# Designing a minibinder for a DUF4116 domain-containing protein

How can a small protein grip a surface that mixes oily rings with charges? Aromatic side chains favor close, dry contact, while charged ones give up water reluctantly unless a suitable partner replaces it. This site, on a DUF4116 domain-containing protein from Eubacteriales, presents both kinds, mostly on helices.

Target sequence: MEDPDVTEMRKNCNNREYVLNAVKGKGKLLEFAAPEFHDDEEIVKTALEQDGEAMEFVSDRLKDNKDLMLLAIKGAPWTACYASDKLRADKDVIMASVQTYGQTLYFASEKLRDDKDIVKAAVSNKGLIVKFASYRLRNDKEIAEIAVKQDKRAFQFLTKELKSDEEIKSLLG

Starting binder, 83 residues: QLSEAQQEEEDRLDRIAEELEELAEELEDEDEDEDSFLGLVAEAEEAGEILEEQGLPHDVKFFRAQVEHVKKVVEKKKEEKKQ

A model of the two together, with the target as the first chain:
């Protein structure tokens, strides 16, 4: 049974004033607006202010907009998964997300998976995510300590060198 | 806060994500790796449905984005082999 708000949006999907007002109340109604409004900066910003998950339905052009992506991440850090290739390489965007949702490291560019500040923030949140860090950082003792302290299972993703390190091994108990 | 059943399904998703990434990195024999990949995708979709029924949808959406990313990597490798 369809949500009445979705049904009403379908009837009014081409009416800009209706769409703008509707997404103030439920940002995810953007999904059912006419496609042109997925590329409308005012409507998109209004939807994202209400619900960062509306980023899923935003045009590819606006998924490349750093300010809109940061707005989505503020309320819904996992929405970094919708970021364009450009924004997956943007340290501010990735940092904003990984601080509270370490899984975002998976979507970060290869350069940022080799960025110690980014990886440190990510593994502080979720130690297992060290598996997506660069080889250099999976071999970094400070990163390894943080990751294993957060989650002992992270040990399996470390390099052979660090798996033989007595201080790292001591974190296993 | 997660129940024991929800925690078990979260752990299952983490395992599947790890196996999918390993397969994507080690993809050398298209037929054998493709069967394993499709099996993991099917298992991931089942786990995602269970989590959605339990009301935890945003981890599922993120996980689905990971699966779609791996699918694109596999498709690109197949296209490169045809050349």

The binder meets the target with its first and third helices, and each round makes replacements in the best design so far. All structures and outcomes here are computed by a predictive model, and real binding may differ.

## Round 1: F62G + A65V

Does F62G + A65V enhance predicted binding? No, it diminishes it. In the binder's third helix, F62 nestles among the target's W78, C81, Y101, Q103, T104 and F107, while A65 rests on C81. The model cannot place the variant reliably. Glycine removes the ring and valine adds bulk, so either could be responsible. The starting design stays.

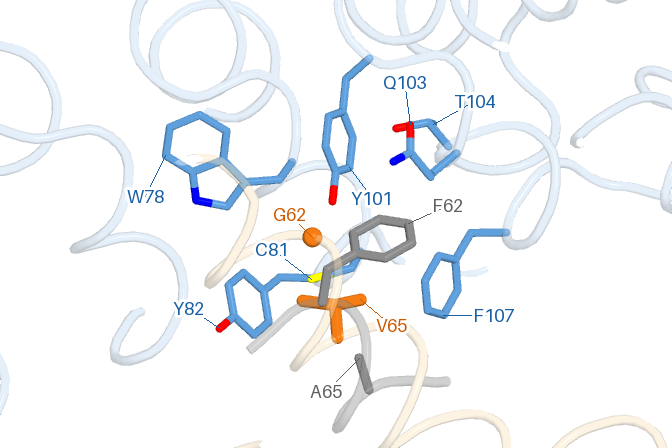
F62G + A65V overlaid on the earlier pose near target W78, C81 and F107, with old side chains gray, new ones orange and target residues blue. Here and below, any dashes link polar atoms that lie close in one sampled model; the text goes by what most predictions agree on, which may be fewer bonds.

## Round 2: D14Y + V70I

What does D14Y + V70I do to predicted binding? It leaves it much as it is. In the binder's first helix, position 14 trades a salt bridge with target K126 for packing against K126 and Q103, perhaps an even exchange. Binder position 70 only grazes target Y106 with either side chain. Neither replacement is kept.

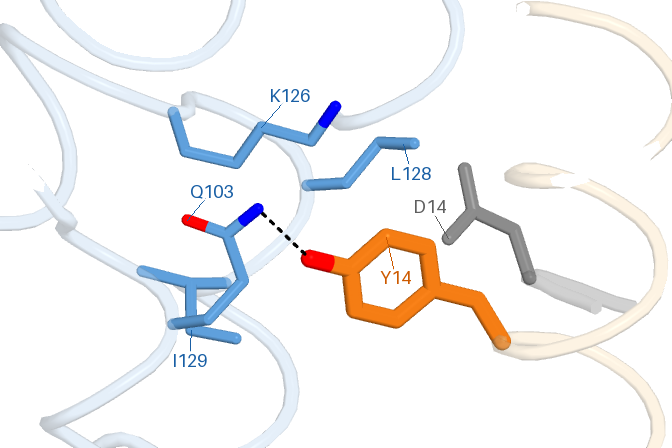
D14Y beside target Q103, K126, L128 and I129.

## Round 3: H58Y + D59L + H69L

Is H58Y + D59L + H69L a poorer predicted binder than the best design so far? Yes, and it is dropped. Along the binder's third helix, H58 lies against target W78, D59 hydrogen-bonds to Y101, and H69 brushes R88 and Y106. Leucine cannot supply that hydrogen bond, but with three replacements and an uncertain placement, the cause stays open.

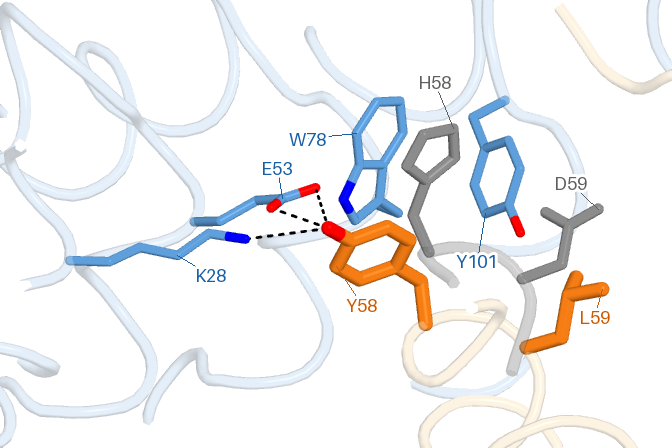
H58Y and D59L near target E53, W78 and Y101.

## Round 4: E4P + E9A

Does E4P + E9A raise predicted affinity, reduce it or leave it alone? It raises it, and both replacements are carried forward. Neither first-helix position holds a lasting contact with the target before or after, so contacts do not explain the gain. Proline often suits the start of a helix and alanine its body, which may steady the binder.

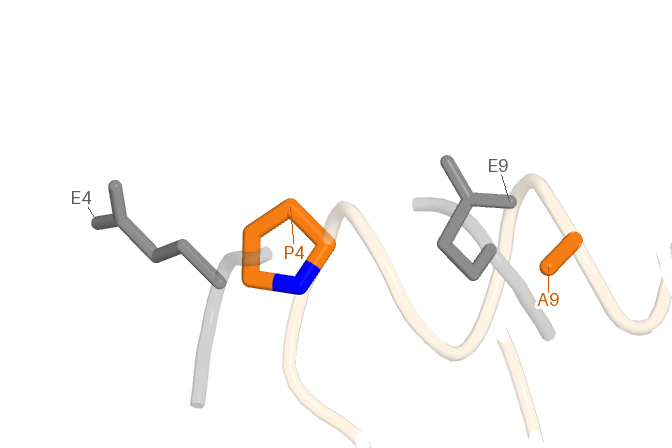
E4P and E9A, with no target residue close enough to draw.

## Round 5: F62Y + Q66F

Is F62Y + Q66F likely to gain or lose affinity? It is predicted to lose, and is set aside. Tyrosine adds a hydroxyl to the binder's closely surrounded F62 ring, while phenylalanine enlarges Q66, which lies against target Y106 and F107. Either might crowd the site, though the model offers no dependable arrangement to inspect.

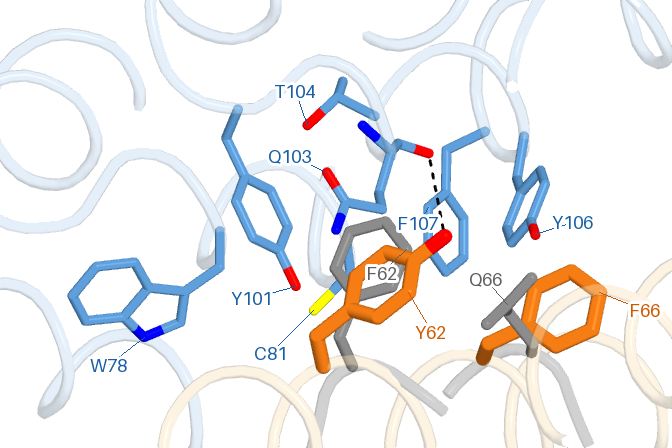
F62Y and Q66F among target W78, Y101, Y106 and F107.

## Round 6: K61R + Q66I

Where does K61R + Q66I land relative to the best design so far? About on par in the prediction, so it is not adopted. Binder position 61, in the third helix, stays positive and moves its salt bridge from target E56 to E53. Isoleucine preserves glutamine's packing on target Y106 and F107. Elsewhere, gains and losses may cancel: binder E21, for example, loses its hydrogen bond to target Y106 but pairs with R113.

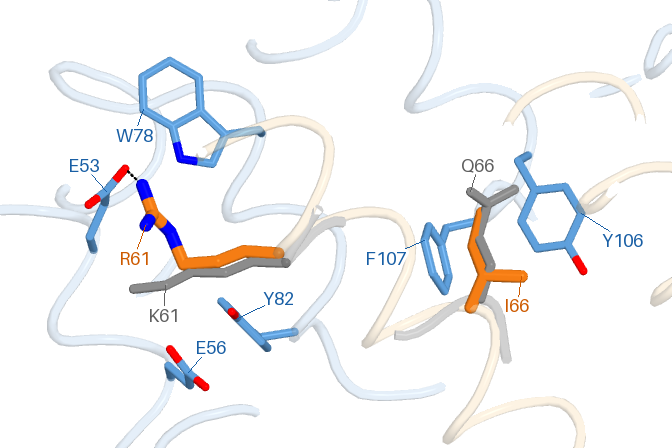
K61R and Q66I with target E53, E56, Y106 and F107.

## Round 7: D11E + K61D

Is predicted binding enhanced by D11E + K61D? No, it is diminished, and the pair is discarded. Binder position 11, in the first helix, keeps its salt bridge with target R153. Position 61, however, gives up its bridge to target E56 and sets a negative charge beside E53 and E56. Repulsion is the likeliest explanation.

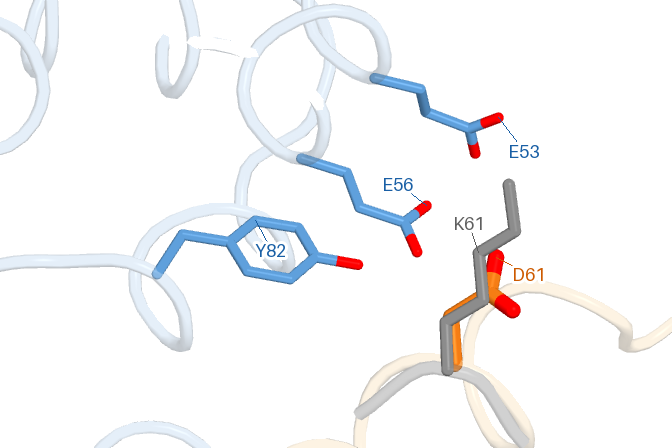
K61D near target E53, E56 and Y82.

## Round 8: D14K + K61H

How does D14K + K61H change predicted binding? It erodes it, and neither replacement stays. Binder D14 pairs with target K126 and makes a backbone hydrogen bond to K131, so lysine brings a positive charge into positive surroundings. Histidine, usually uncharged, is a weak substitute for binder K61 opposite target E56. Both explanations are tentative, since the variant's position is unresolved.

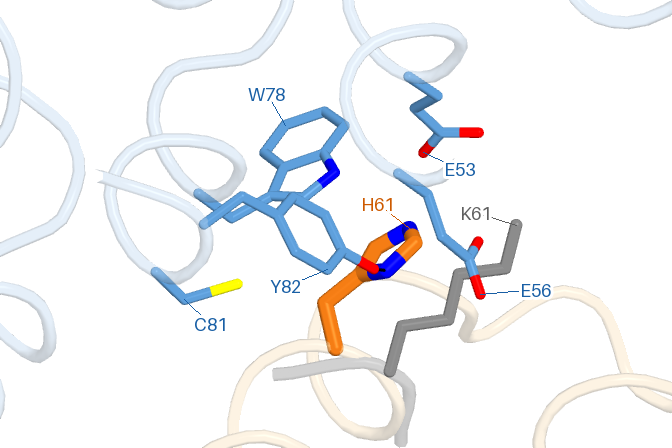
K61H near target E53, E56 and W78.

## Round 9: H58W + K61I

Is H58W + K61I expected to bind more poorly than the best design so far? Yes, far more poorly, and it is rejected. Tryptophan puts a larger ring where binder H58 meets target W78, and isoleucine removes the charge that pairs with target E56. The model finds no convincing fit, and the two effects cannot be separated.

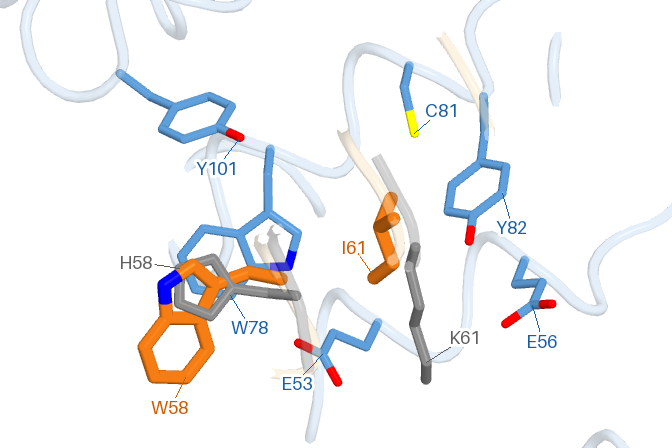
H58W and K61I near target E53, E56, W78 and Y101.

## Round 10: H69N

Is H69N predicted to be affinity-enhancing, affinity-reducing or neutral? Neutral, so histidine stays. Like histidine, the binder's asparagine lies against target Y106 and F107, and its amide adds hydrogen bonds to R88 and Y106. These may only repay the cost of shedding water.

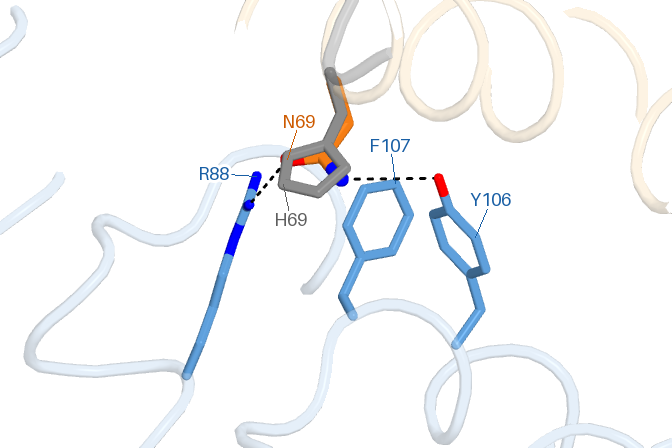
H69N with target R88, Y106 and F107.

## Round 11: H58Y + F62Y

Should H58Y + F62Y gain or lose affinity? The model expects a large loss and cannot settle where the variant sits, so it is dropped. Both binder rings normally touch target W78, and enlarging them together may overfill that space. Each tyrosine has appeared in an earlier losing variant, but neither is tested alone.

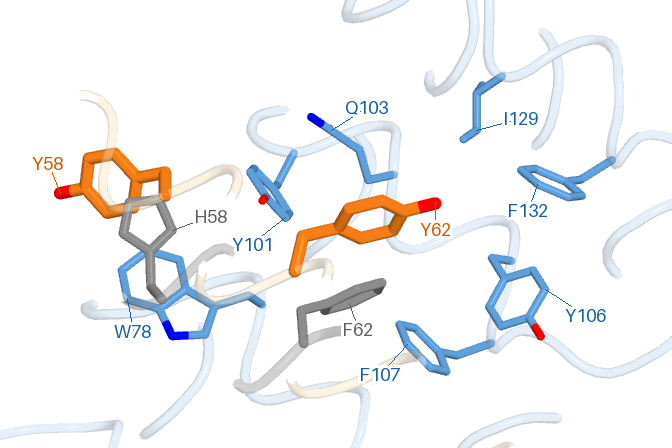
H58Y and F62Y near target W78, Y101 and F107.

## Round 12: E21Y

Where does E21Y fall against the best design so far? Level with it in predicted binding, and it is not kept. Binder E21, in the first helix, packs against target Y106 and hydrogen-bonds to it, whereas tyrosine only skims it. That hydrogen bond therefore seems dispensable.

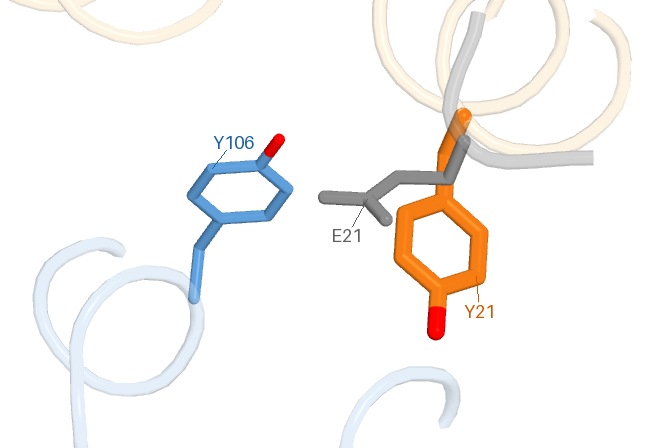
E21Y beside target Y106.

## Round 13: A17R + V73R

Does A17R + V73R enhance predicted binding? Yes, and both are carried forward. Binder A17, in the first helix, has no lasting target contact, but arginine reaches Y106 and F132, despite the like charge of nearby K131. Its long chain and flat, charged tip suit aromatic rings, which may explain the gain. Binder D14 also switches its salt bridge from target K126 to K131. Binder position 73 stays clear of the target, though an indirect contribution remains possible.

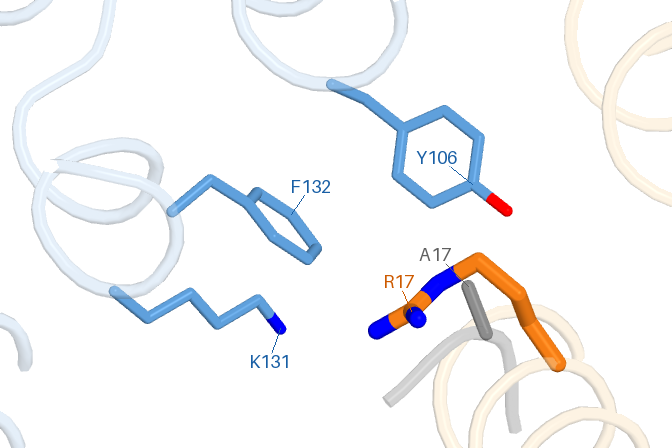
A17R with target Y106, K131 and F132.

## Round 14: E45L

What happens to predicted binding with E45L? It weakens, so glutamate stays. Position 45 is in the binder's second helix, and neither side chain engages the target. Binder D14 shifts its salt bridge back from target K131 to K126, but the contacts offer no clear cause for the loss.

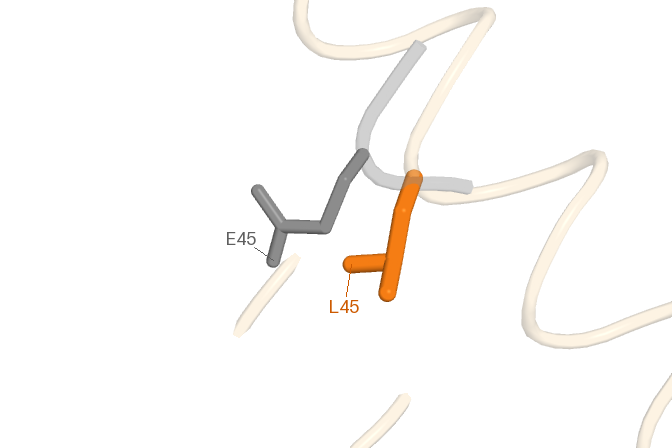
E45L, with no target residue near enough to show.

## Round 15: L13A + H69N + K82A

Is L13A + H69N + K82A a poorer predicted binder than the best design so far? No, a better one, and all three are kept. Binder positions 13 and 82 have no lasting target contact either way. N69 retains the hydrogen bond that H69 makes by now to target R88, along with packing on F107, but leaves Y106. Binder H58 gains a hydrogen bond to target E53, while binder E18 loses its bridge to K131. Since H69N alone is neutral in round 10, the alanines or the changed background may matter.

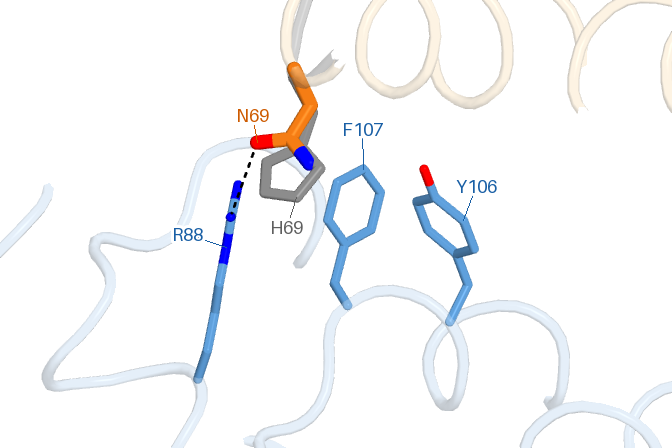
H69N alongside target R88, Y106 and F107.

## Round 16: V60A

Does V60A count as enhancing, reducing or neutral for predicted affinity? Enhancing, and it is adopted. Neither side chain stays in touch with the target, so the effect appears indirect. Alanine favors helices more than valine does, and may steady the stretch carrying binder H58, K61 and F62.

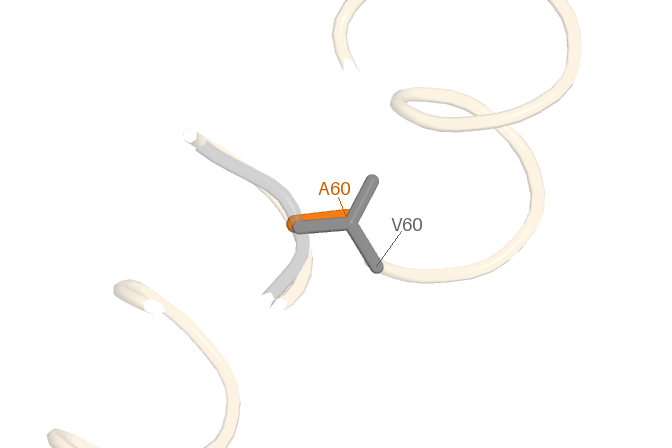
V60A, with no target residue within drawing distance.

## Round 17: D59Q + K76E

Is D59Q + K76E likely to gain or lose affinity? Probably neither: predicted affinity holds, and the pair is not kept. Binder position 59 exchanges its hydrogen bond to target Y101 for a glancing touch, while position 76 remains out of contact. That bond seems not to be essential.

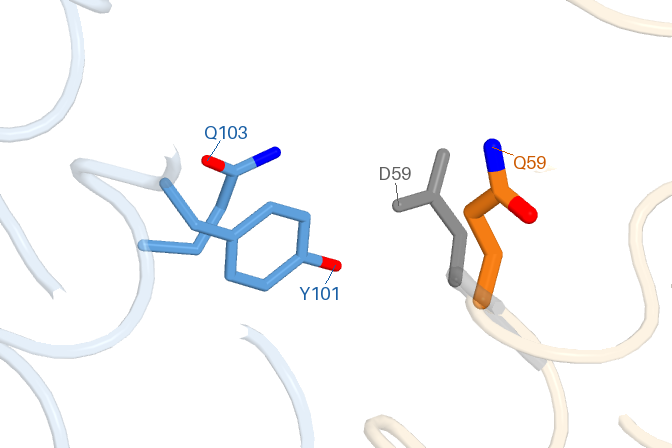
D59Q near target Y101 and Q103.

## What this target wants

The best design overall comes from round 16 and is predicted to bind far better than the start, with a confidently modelled interface. It carries E4P + E9A + L13A + A17R + V60A + H69N + V73R + K82A.

Final sequence: QLSPAQQEAEDRADRIREELEELAEELEDEDEDEDSFLGLVAEAEEAGEILEEQGLPHDAKFFRAQVENVKKRVEKKKEEKAQ

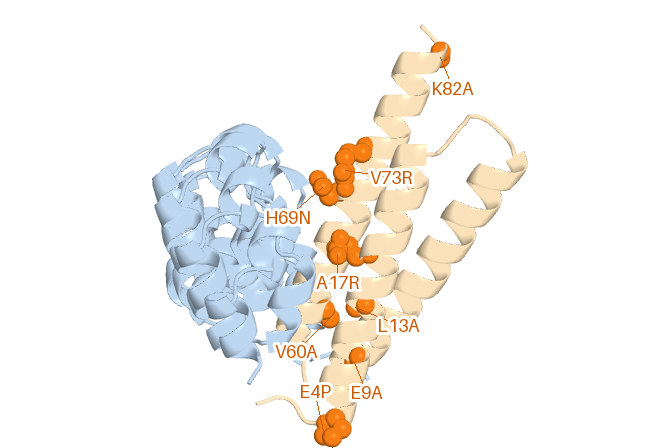
The final complex, with the target pale blue, the binder pale orange and side chains that differ from the start as orange spheres.

On the binder's third helix, the predictions favor F62 among the target's aromatic rings, flanked by H58 against W78 and a small A65 against C81 and F107. Binder position 61 suits lysine or arginine, facing target E53 and E56. Position 66 appears to accept glutamine or isoleucine against target Y106 and F107, and position 69 histidine or asparagine near R88.

On the first helix, the favored design sets R17 against target Y106 and F132, while acidic E10, D11 and D14 meet target K126, R153 and K131, respectively. The hydrogen bonds from binder E21 and D59 look negotiable. Away from the interface, helix-friendly replacements, most clearly V60A, can improve the prediction.

The predictions argue against replacing binder F62, enlarging H58, removing the positive charge at 61 or placing one at 14, although each warning comes from combined replacements. Only E45L is unfavorable on its own, a reminder that positions away from the target also deserve care.